# Fitting an antibody Fv to the toxin CcdB

A surface built largely from loops poses an awkward chemical problem. Its nonpolar side chains gain from being buried, but the backbone groups and charges among them need new partners when water is displaced. The site addressed here, on the toxin CcdB from Enterobacteriaceae, is such a mixture, and the binder is an antibody Fv. All structures and binding effects described here come from computation rather than measurement.

Target sequence: MEQYCAYENTGSGKKVFPYLINLQHPVANVLKHILVAPVIEQNQLPDTQPPTKICPVITIAGQTYIVMTHMMAGLPQKELGKRVADLTADRAALRDAIAFLINGY

Starting design: VH: QVQLQQSGPRLVRPSQTLSLTCAISGDSINKFGVYWSWIRQSPSRGLEWLGRTYAPRPGGNDYAVSVKSRITVNPDTSRNQFTLQLNSVTPEDTALYYCARTDESEVFDAFDYWGQGTLVTVSS VL: QSALTQPASVSGSPGQSITISCTGTSSDVSKGRRVTWYQQHPDKAPKVLLYYNSKRASGVSSRFSGSKSGNTASLTISGLQAEDQADYHCSSYADFFTFVFGGGTKLTVL

Folding the sequences together gives this model.
């Protein structure tokens, strides 16, 4: 599983969260669980959008998704399906969202 | 099918810590997209959301501003339960306390399952 | 502080329609955010009636409907029945990660 790539969600919640972003650095790949953040389509969110600094906007296959960084979790690797996007171009935004959520800055 | 069973002391003295436990059956506390909350109810304040825990993420707690300095919500994944600790209580903390679930992988911002409620009295 | 304001009580006769309001009192907490409605009978925990302003939870009668206009959400109960006598609560996000409830409304069916 490649860091900052999006994968199909084959587990629970896939109707609302179709893709999972692998946030885990390769040094931790010996673990059976992968740290992921789910993404959601804009039309599934409340009327008010979450803060963009915490929940970045990304594009997968021409569609816009919101990264729900605050819902990150360690999931079994088997719950990640096929790779659907390389999001390394969004690495700075994703890293900054994680840093803000964890550190407040 | 999902059931939340509450336990804990019903009488607490002022300045002490109020501690309650919510045991979960028919669901897992360590479930992706699922949050576990404490909510209290009093005649003067109505329903008041206190805080929640998201067990899958370390530090996955959110607290109401009104109690943030005094509250801790802890998941216990091995026992499939979570706890409320409210420090330095006063008689104003006398209320009926509920635990409740939100499954944001199904419906955002709705508390779909509630515990039975625990009336906690804070008095000397 | 970021509280939702509800009328303390409303009343109606069987067969009538009544509306309960839920209005945000903070700058932007309730604006543009979805409201969830709960029904609470005496000595019972609240039960979800509506979510996303207007979607009925499973098993909820079509007599219950909801809407939102600007900073005010409304719960309408048509064809009032004696069993509708209960407390009604609204809730919403406060700061996306936190929640607030309205003060509650006691509905009396005369």
């Amino acid at each position: 599983m490649e860091q900052y790539c999006a994968y199909e969600n084959t587990g629970s919640g896939k109707k609302v969260f179709p893709y999972l972003i692998n946030l885990q650095h390769p040094v931790a790949n010996v673990l059976k669980h992968i740290l992921v953040a789910p993404v959601i389509e804009q039309n599934q969110l409340p009327d008010t959008q979450p803060p963009t600094k915490i929940c970045p906007v990304i594009t997968i296959a021409g569609q816009t998704y919101i990264v729900m960084t605050h819902m990150m979790a360690g999931l079994p690797q088997k719950e990640l399906g096929k790779r659907v996007a390389d999001l390394t171009a969004d690495r700075a935004a994703l890293r900054d969202a994680i840093a803000f959520l964890i550190n407040g800055y | 099918q999902v059931q939340l069973q509450q336990s804990g002391p019903r009488l607490v003295r002022p300045s002490q810590t109020l501690s309650l436990t919510c045991a979960i059956s028919g669901d897992s506390i360590n479930k992706f997209g699922v949050y576990w909350s404490w909510i209290r109810q009093s005649p003067s304040r109505g329903l008041e959301w206190l805080g929640r825990t998201y067990a899958p993420r370390p530090g996955g707690n959110d607290y109401a501003v009104s109690v943030k300095s005094r509250i801790t919500v802890n998941p216990d994944t091995s026992r499939n339960q979570f706890t409320l600790q409210l420090n330095s209580v006063t008689p104003e903390d006398t209320a009926l306390y509920y635990c409740a679930r939100t499954d944001e992988s199904e419906v955002f911002d709705a508390f779909d399952y509630w515990g039975q409620g625990t009336l906690v009295t804070v008095s000397s | 502080q970021s509280a939702l304001t509800q009328p303390a009580s409303v009343s109606g006769s069987p067969g009538q329609s009544i509306t309960i309001s839920c209005t945000g009192t903070s700058s932007d907490v309730s604006k543009g955010r979805r409201v969830t409605w709960y029904q609470q009978h005496p000595d019972k925990a609240p039960k979800v009636l509506l979510y996303y302003n207007s979607k009925r939870a499973s098993g909820v009668s079509s007599r219950f409907s909801g809407s939102k206009s600007g900073n005010t959400a409304s719960l309408t109960i048509s064809g009032l029945q004696a069993e509708d006598q209960a407390d009604y609560h609204c809730s919403s996000y406060a700061d996306f990660f936190t929640f607030v409830f309205g003060g509650g409304t006691k509905l009396t069916v005369l």

Binder residues are marked HC (heavy chain) or LC (light chain), and unmarked residues belong to CcdB. Numbering is sequential along each chain. Each design is made from the running best, initially the starting Fv.

## LC G32→D

Introducing LC G32→D is predicted to lower binding to CcdB sharply. The glycine, in CDR-L1, grazes the target's D47, whereas the variant cannot be placed reliably on the toxin. Repulsion between neighboring carboxylates is a plausible cause, although any side chain might crowd this spot. Glycine stays.

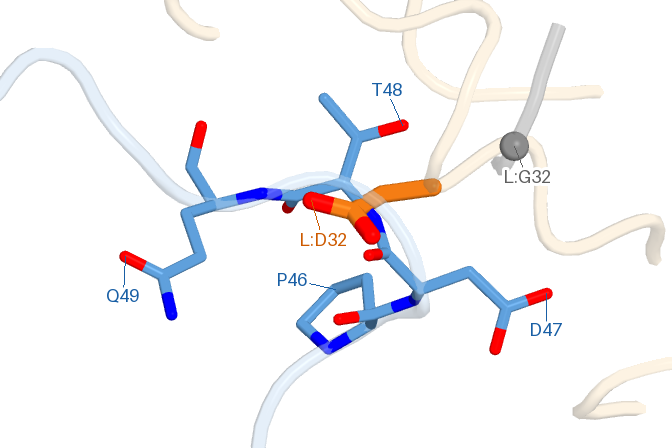
LC G32→D is overlaid on the earlier pose near CcdB P46, D47 and T48, with the old residue gray, the new one orange and the target blue. Only one of the repeated predictions is pictured each time, with dashes for its possible hydrogen bonds; a bond that most other predictions lack is treated as absent in the text.

## LC N53→Y

LC N53→Y greatly weakens predicted binding. This CDR-L2 asparagine has no consistent contact with CcdB, yet the tyrosine variant has no dependable binding geometry. The contacts do not explain the loss, and the substitution is dropped.

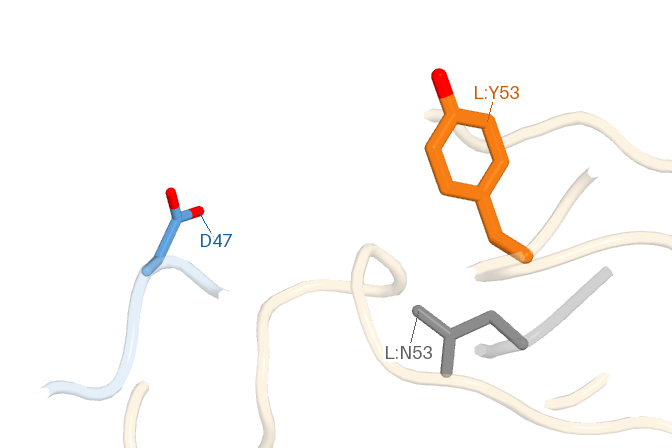
LC N53→Y is shown with CcdB D47.

## LC R33→G

For variant LC R33→G, predicted affinity is far lower than for the running best. The CDR-L1 arginine only brushes D47 and T48, but without it the complex becomes uncertain. Glycine may remove a useful attraction to D47 or make the binder's loop too flexible. Arginine is retained.

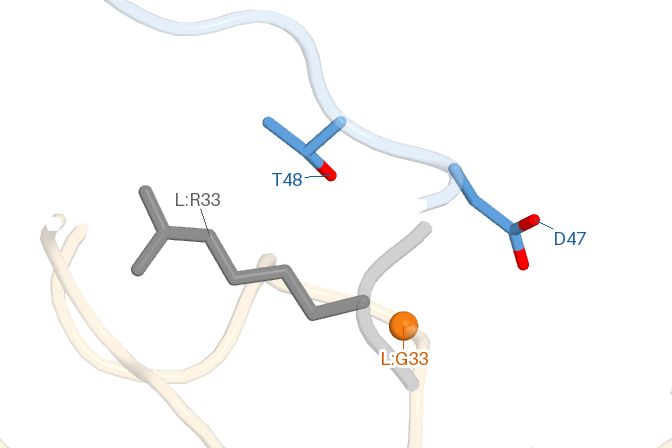
LC R33→G is laid onto the earlier pose beside CcdB D47 and T48.

## HC G33→P and LC F99→Q

HC G33→P with LC F99→Q yields a binder expected to grip CcdB more firmly than the running best. In CDR-H1, the glycine scarcely reaches M71, while proline rests against both F17 and M71. LC position 99, in CDR-L3, has no persistent target contact before or after.

Nearby, HC K31 now meets S12, the HC F32 backbone hydrogen-bonds to S12, and HC P56 forms a backbone-to-backbone hydrogen bond with G74. In exchange, HC R57 leaves L101, and HC F108 leaves P46 and M68. Proline plausibly adds nonpolar surface while stiffening its loop, but neither substitution is tested alone, so the credit belongs to the pair. Both enter the running best.

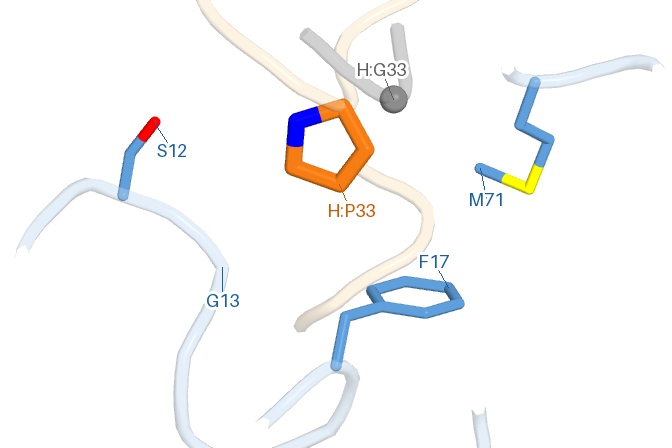
HC G33→P is shown with CcdB S12, G13, F17 and M71.

## HC P33→I and LC A57→P

If the binder undergoes HC P33→I and LC A57→P, its complex is predicted to form much less readily. HC P33 lies against F17 and M71, while LC A57, in CDR-L2, has no regular target partner. The variant gives no trustworthy structure of the complex. Removing a ring constraint from one loop or imposing one on the other could be responsible, and both substitutions are discarded.

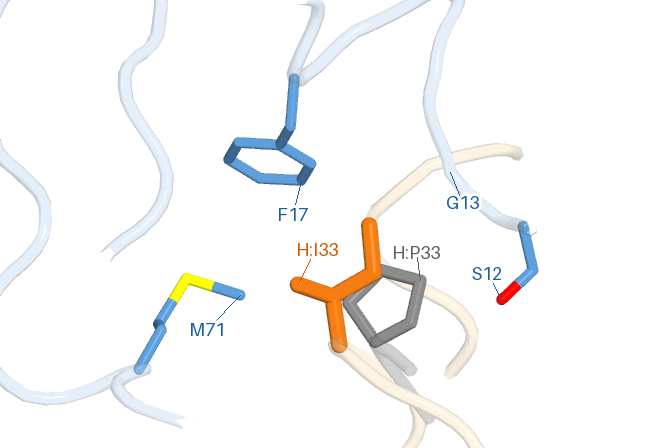
HC P33→I is superimposed on the earlier pose near CcdB S12, F17 and M71.

## HC F32→P

Introducing HC F32→P is expected to lower binding severely. This CDR-H1 phenylalanine sets its ring against F17 and P38 and hydrogen-bonds to S12 through its backbone. Proline has neither an aromatic ring nor a backbone NH, so it could disturb both interactions, although its own contacts cannot be assigned with confidence. Phenylalanine stays.

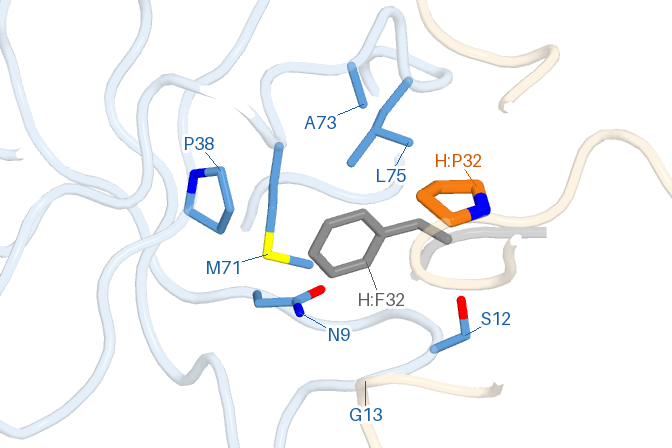
HC F32→P is laid onto the earlier pose among CcdB S12, P38, A73 and L75.

## HC K31→T

HC K31→T weakens modelled binding. The CDR-H1 lysine leans on S12, and threonine, probably too short to reach, loses that contact. LC R34 also separates from P46, and a salt bridge between LC K68 and D47 disappears. A local change thus appears to affect how the other chain sits. Lysine is kept.

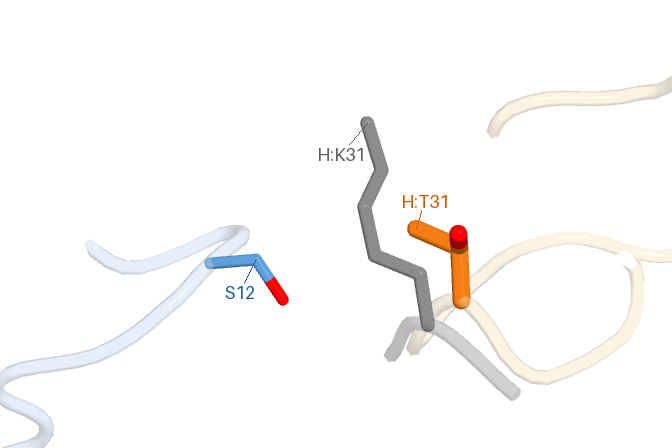
HC K31→T is shown beside CcdB S12.

## HC A110→L

Variant HC A110→L has higher predicted affinity than the running best. Neither side chain at this CDR-H3 position makes lasting contact with CcdB, so the benefit appears indirect. HC F108 regains P46, LC R34 forms a salt bridge with D47, and LC Y93 hydrogen-bonds to the same aspartate. Meanwhile, HC F108 loses V16, and LC K68 gives up its salt bridge to D47.

The larger leucine may fill space within the Fv and adjust how its loops meet the target. This design becomes the running best.

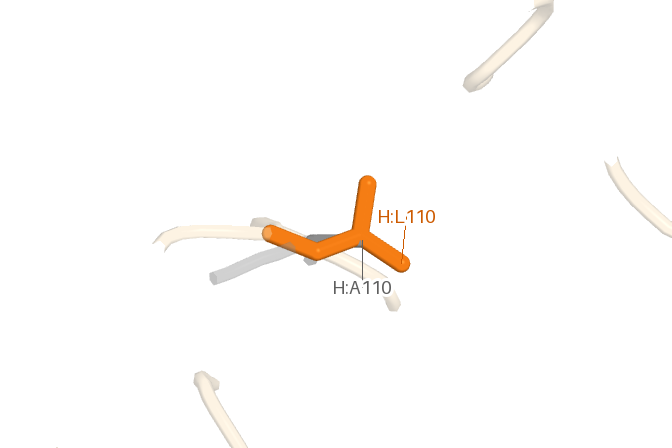
HC A110→L is shown with no CcdB residue close enough to draw.

## HC F32→I

HC F32→I yields a binder predicted to grip CcdB far less firmly than the running best. The phenylalanine now nestles among F17, P38, A73 and L75, keeping its backbone hydrogen bond to S12. With isoleucine, no convincing bound arrangement emerges. Hydrophobicity alone seems insufficient, perhaps because a short, branched side chain cannot span the patch that a flat ring covers. The substitution is rejected.

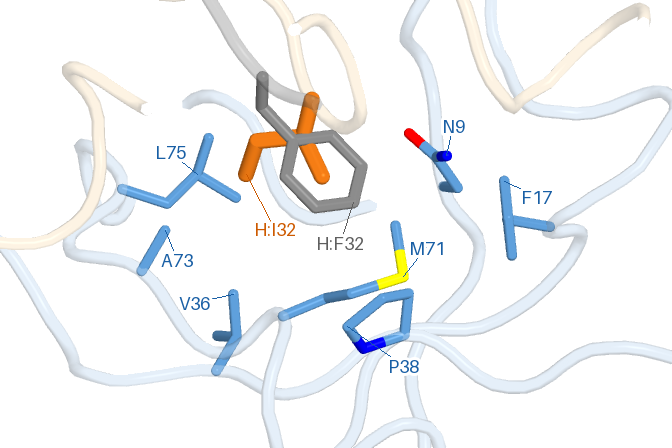
HC F32→I is shown among CcdB F17, P38, A73 and L75.

## HC F32→V and LC F96→R

If the binder undergoes HC F32→V and LC F96→R, its complex is expected to form far less readily. Valine removes the ring that lies on F17, P38, A73 and L75. Arginine puts a charge in CDR-L3 where phenylalanine meets P51, I54, C55 and H70. The variant's placement is unresolved, and either change could spoil a largely nonpolar contact. Neither is carried forward.

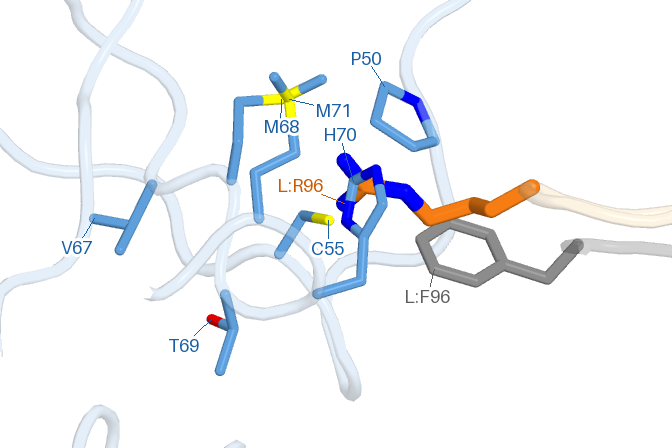
LC F96→R is overlaid on the earlier pose near CcdB P50, C55, M68 and H70.

## LC R34→Y

Introducing LC R34→Y lowers computed binding steeply. This CDR-L1 arginine lies along P46 and D47, holding the aspartate through both a backbone hydrogen bond and a salt bridge. Tyrosine cannot supply the charge, and its rigid ring may fit poorly, though the variant's geometry is too uncertain to confirm either explanation. Arginine remains.

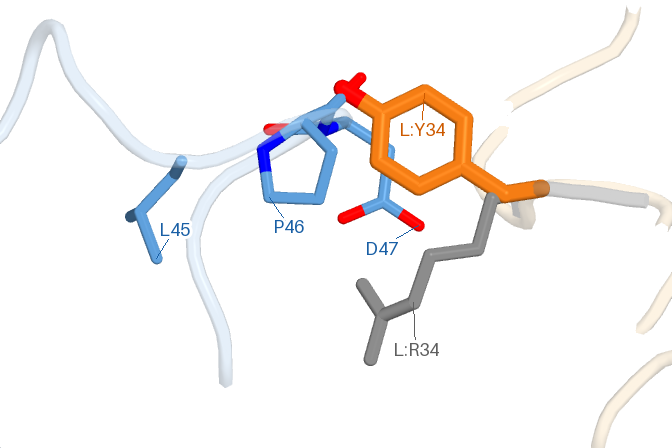
LC R34→Y is laid onto the earlier pose beside CcdB L45, P46 and D47.

## HC Y35→L

HC Y35→L markedly weakens predicted binding. The CDR-H1 tyrosine only skims H70 and M71, yet the leucine variant finds no well-defined position on CcdB. Such light contact does not account for so large an effect, and the ring may instead support neighboring binder loops. The running best is unchanged.

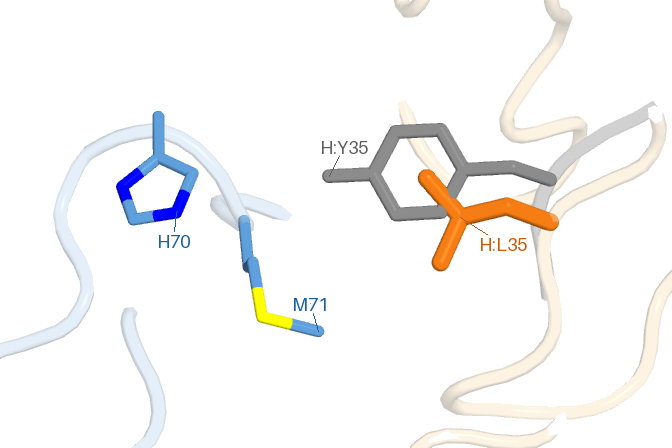
HC Y35→L is shown with CcdB H70 and M71.

## LC Y93→R

For variant LC Y93→R, predicted affinity is higher than for the running best. In CDR-L3, tyrosine's hydrogen bond to D47 gives way to packing between arginine and P46. HC R57 also settles against H70, HC F108 against V16, and LC R33 against D47. HC P33 and HC E104 lose their packing with M71, and the backbone bond from HC P56 to G74 is lost.

A long, positively charged side chain plausibly suits a target loop with proline next to aspartate, although no salt bridge from the new arginine is seen. The substitution joins the running best.

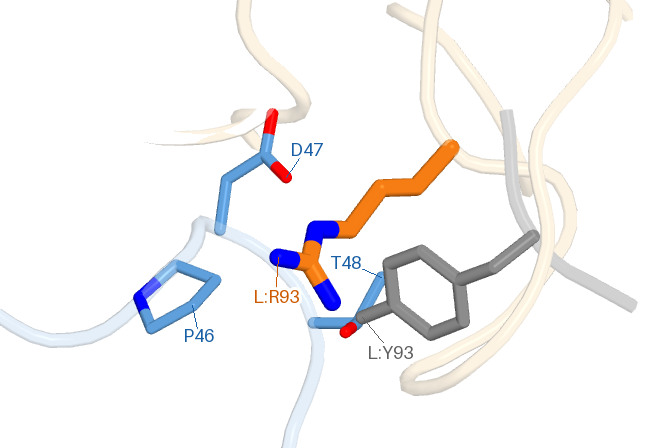
LC Y93→R is shown beside CcdB P46, D47 and T48.

## LC R93→K

LC R93→K yields a binder expected to grip CcdB about as firmly as the running best. Lysine preserves the contact with P46 and also reaches T48, while LC R34 gains a salt bridge to D47. The tie suggests that what matters is shared by lysine and arginine, namely a flexible stem and a positive charge. With no clear gain, arginine stays.

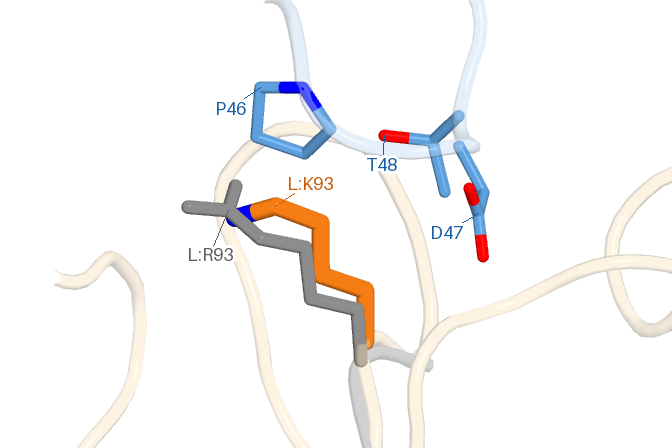
LC R93→K is shown with CcdB P46, D47 and T48.

## HC F108→L

If the binder undergoes HC F108→L, its complex is predicted to form about as readily. The CDR-H3 phenylalanine covers V16, F17, I40 and P46, whereas leucine covers V16, I40 and L45. HC Y35 gains packing with M71 and HC E106 a salt bridge with K15, while LC R93 loses P46. An aliphatic side chain apparently suffices here, perhaps helped by these adjustments. The running best keeps phenylalanine.

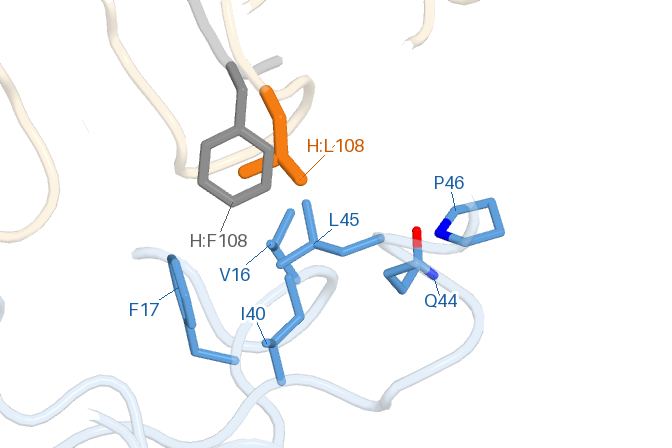
HC F108→L is shown among CcdB V16, F17, I40, L45 and P46.

## HC E106→L and LC R93→Y

Introducing HC E106→L with LC R93→Y is predicted to lower binding greatly. The CDR-H3 glutamate lightly touches V16 and the arginine rests on P46, but neither replacement holds a target contact. The packing of HC R57 on H70, HC F108 on V16 and LC R33 on D47 disappears. HC F32 gains L20, HC P33 regains M71, and HC P56 bonds to G74 again.

These shifts largely undo those seen with LC Y93→R, so the reversion probably contributes. The share due to HC E106→L is not isolated, and both are dropped.

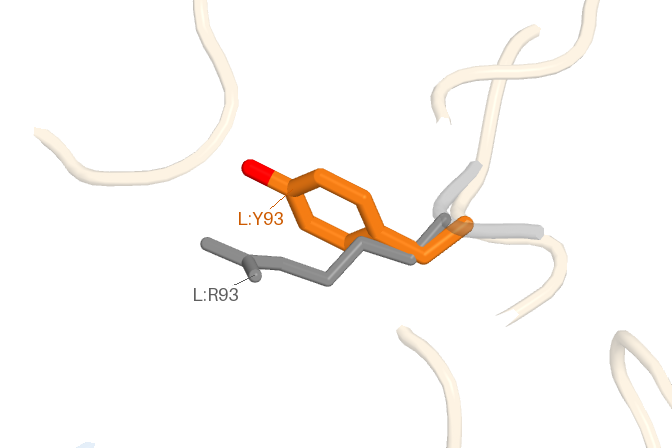
LC R93→Y is shown with the old binder laid onto the new pose and no CcdB residue near enough to draw.

## HC E104→Y

HC E104→Y leaves predicted binding essentially unchanged. The CDR-H3 glutamate makes glancing contact with V16, F17 and M71. Tyrosine lies against M71, as HC Y35 now does too, and LC R34 gains contact with P46. Added packing does not necessarily improve a design, and glutamate is retained.

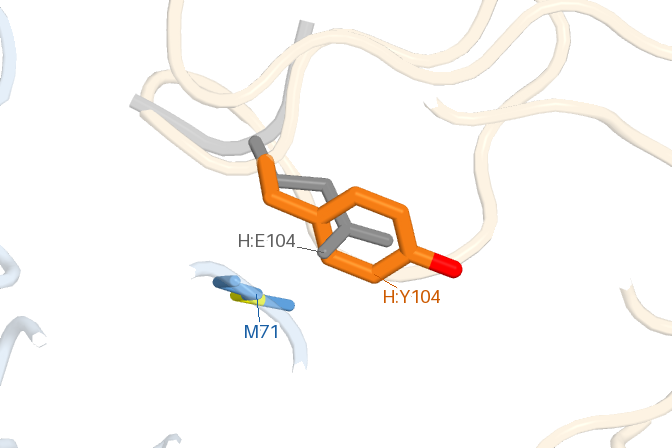
HC E104→Y is shown beside CcdB M71.

## The resulting Fv

The best design overall carries HC G33→P, HC A110→L, LC Y93→R and LC F99→Q. It is predicted to bind far better than the starting Fv, and its interface is modelled with confidence.

Final design: VH: QVQLQQSGPRLVRPSQTLSLTCAISGDSINKFPVYWSWIRQSPSRGLEWLGRTYAPRPGGNDYAVSVKSRITVNPDTSRNQFTLQLNSVTPEDTALYYCARTDESEVFDLFDYWGQGTLVTVSS VL: QSALTQPASVSGSPGQSITISCTGTSSDVSKGRRVTWYQQHPDKAPKVLLYYNSKRASGVSSRFSGSKSGNTASLTISGLQAEDQADYHCSSRADFFTQVFGGGTKLTVL

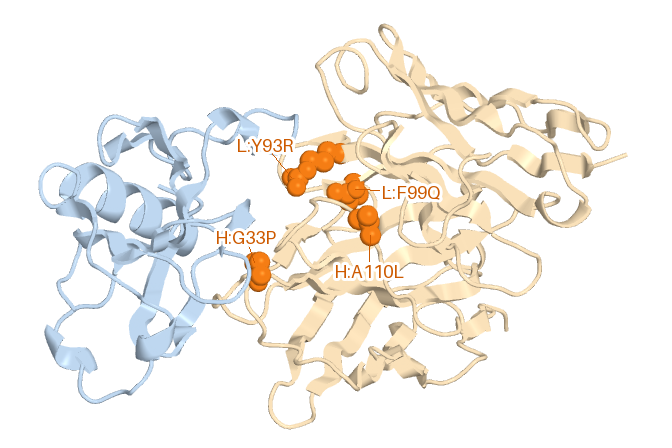
The whole final complex shows CcdB in pale blue, the binder in pale orange and the side chains that differ from the start as orange spheres.

## What CcdB asks of a binder

The predictions favor nonpolar anchors supported by hydrogen bonds to the target's backbone. HC F32 covers F17, P38, A73 and L75, and no replacement tried serves in place of its ring. LC F96 and LC F97 cover the region around P51 and H70, although neither is varied alone. HC position 108 accepts phenylalanine or leucine against V16 and I40. HC Y54 and HC R57, also never varied, bond to the backbone of M71 and H70, respectively.

Along the target loop from L45 to T48, the predictions favor long, positively charged side chains: arginine at LC positions 33 and 34, and arginine or lysine at LC position 93. They also favor HC K31 beside S12, HC P33 together with LC Q99, and HC L110 behind the interface.

They argue against placing an acid at LC position 32 near D47, removing the positive charges around that loop, or trading HC F32 for a smaller side chain. Little or no target contact does not make a position free to change, as the large predicted losses with HC Y35→L and LC N53→Y show.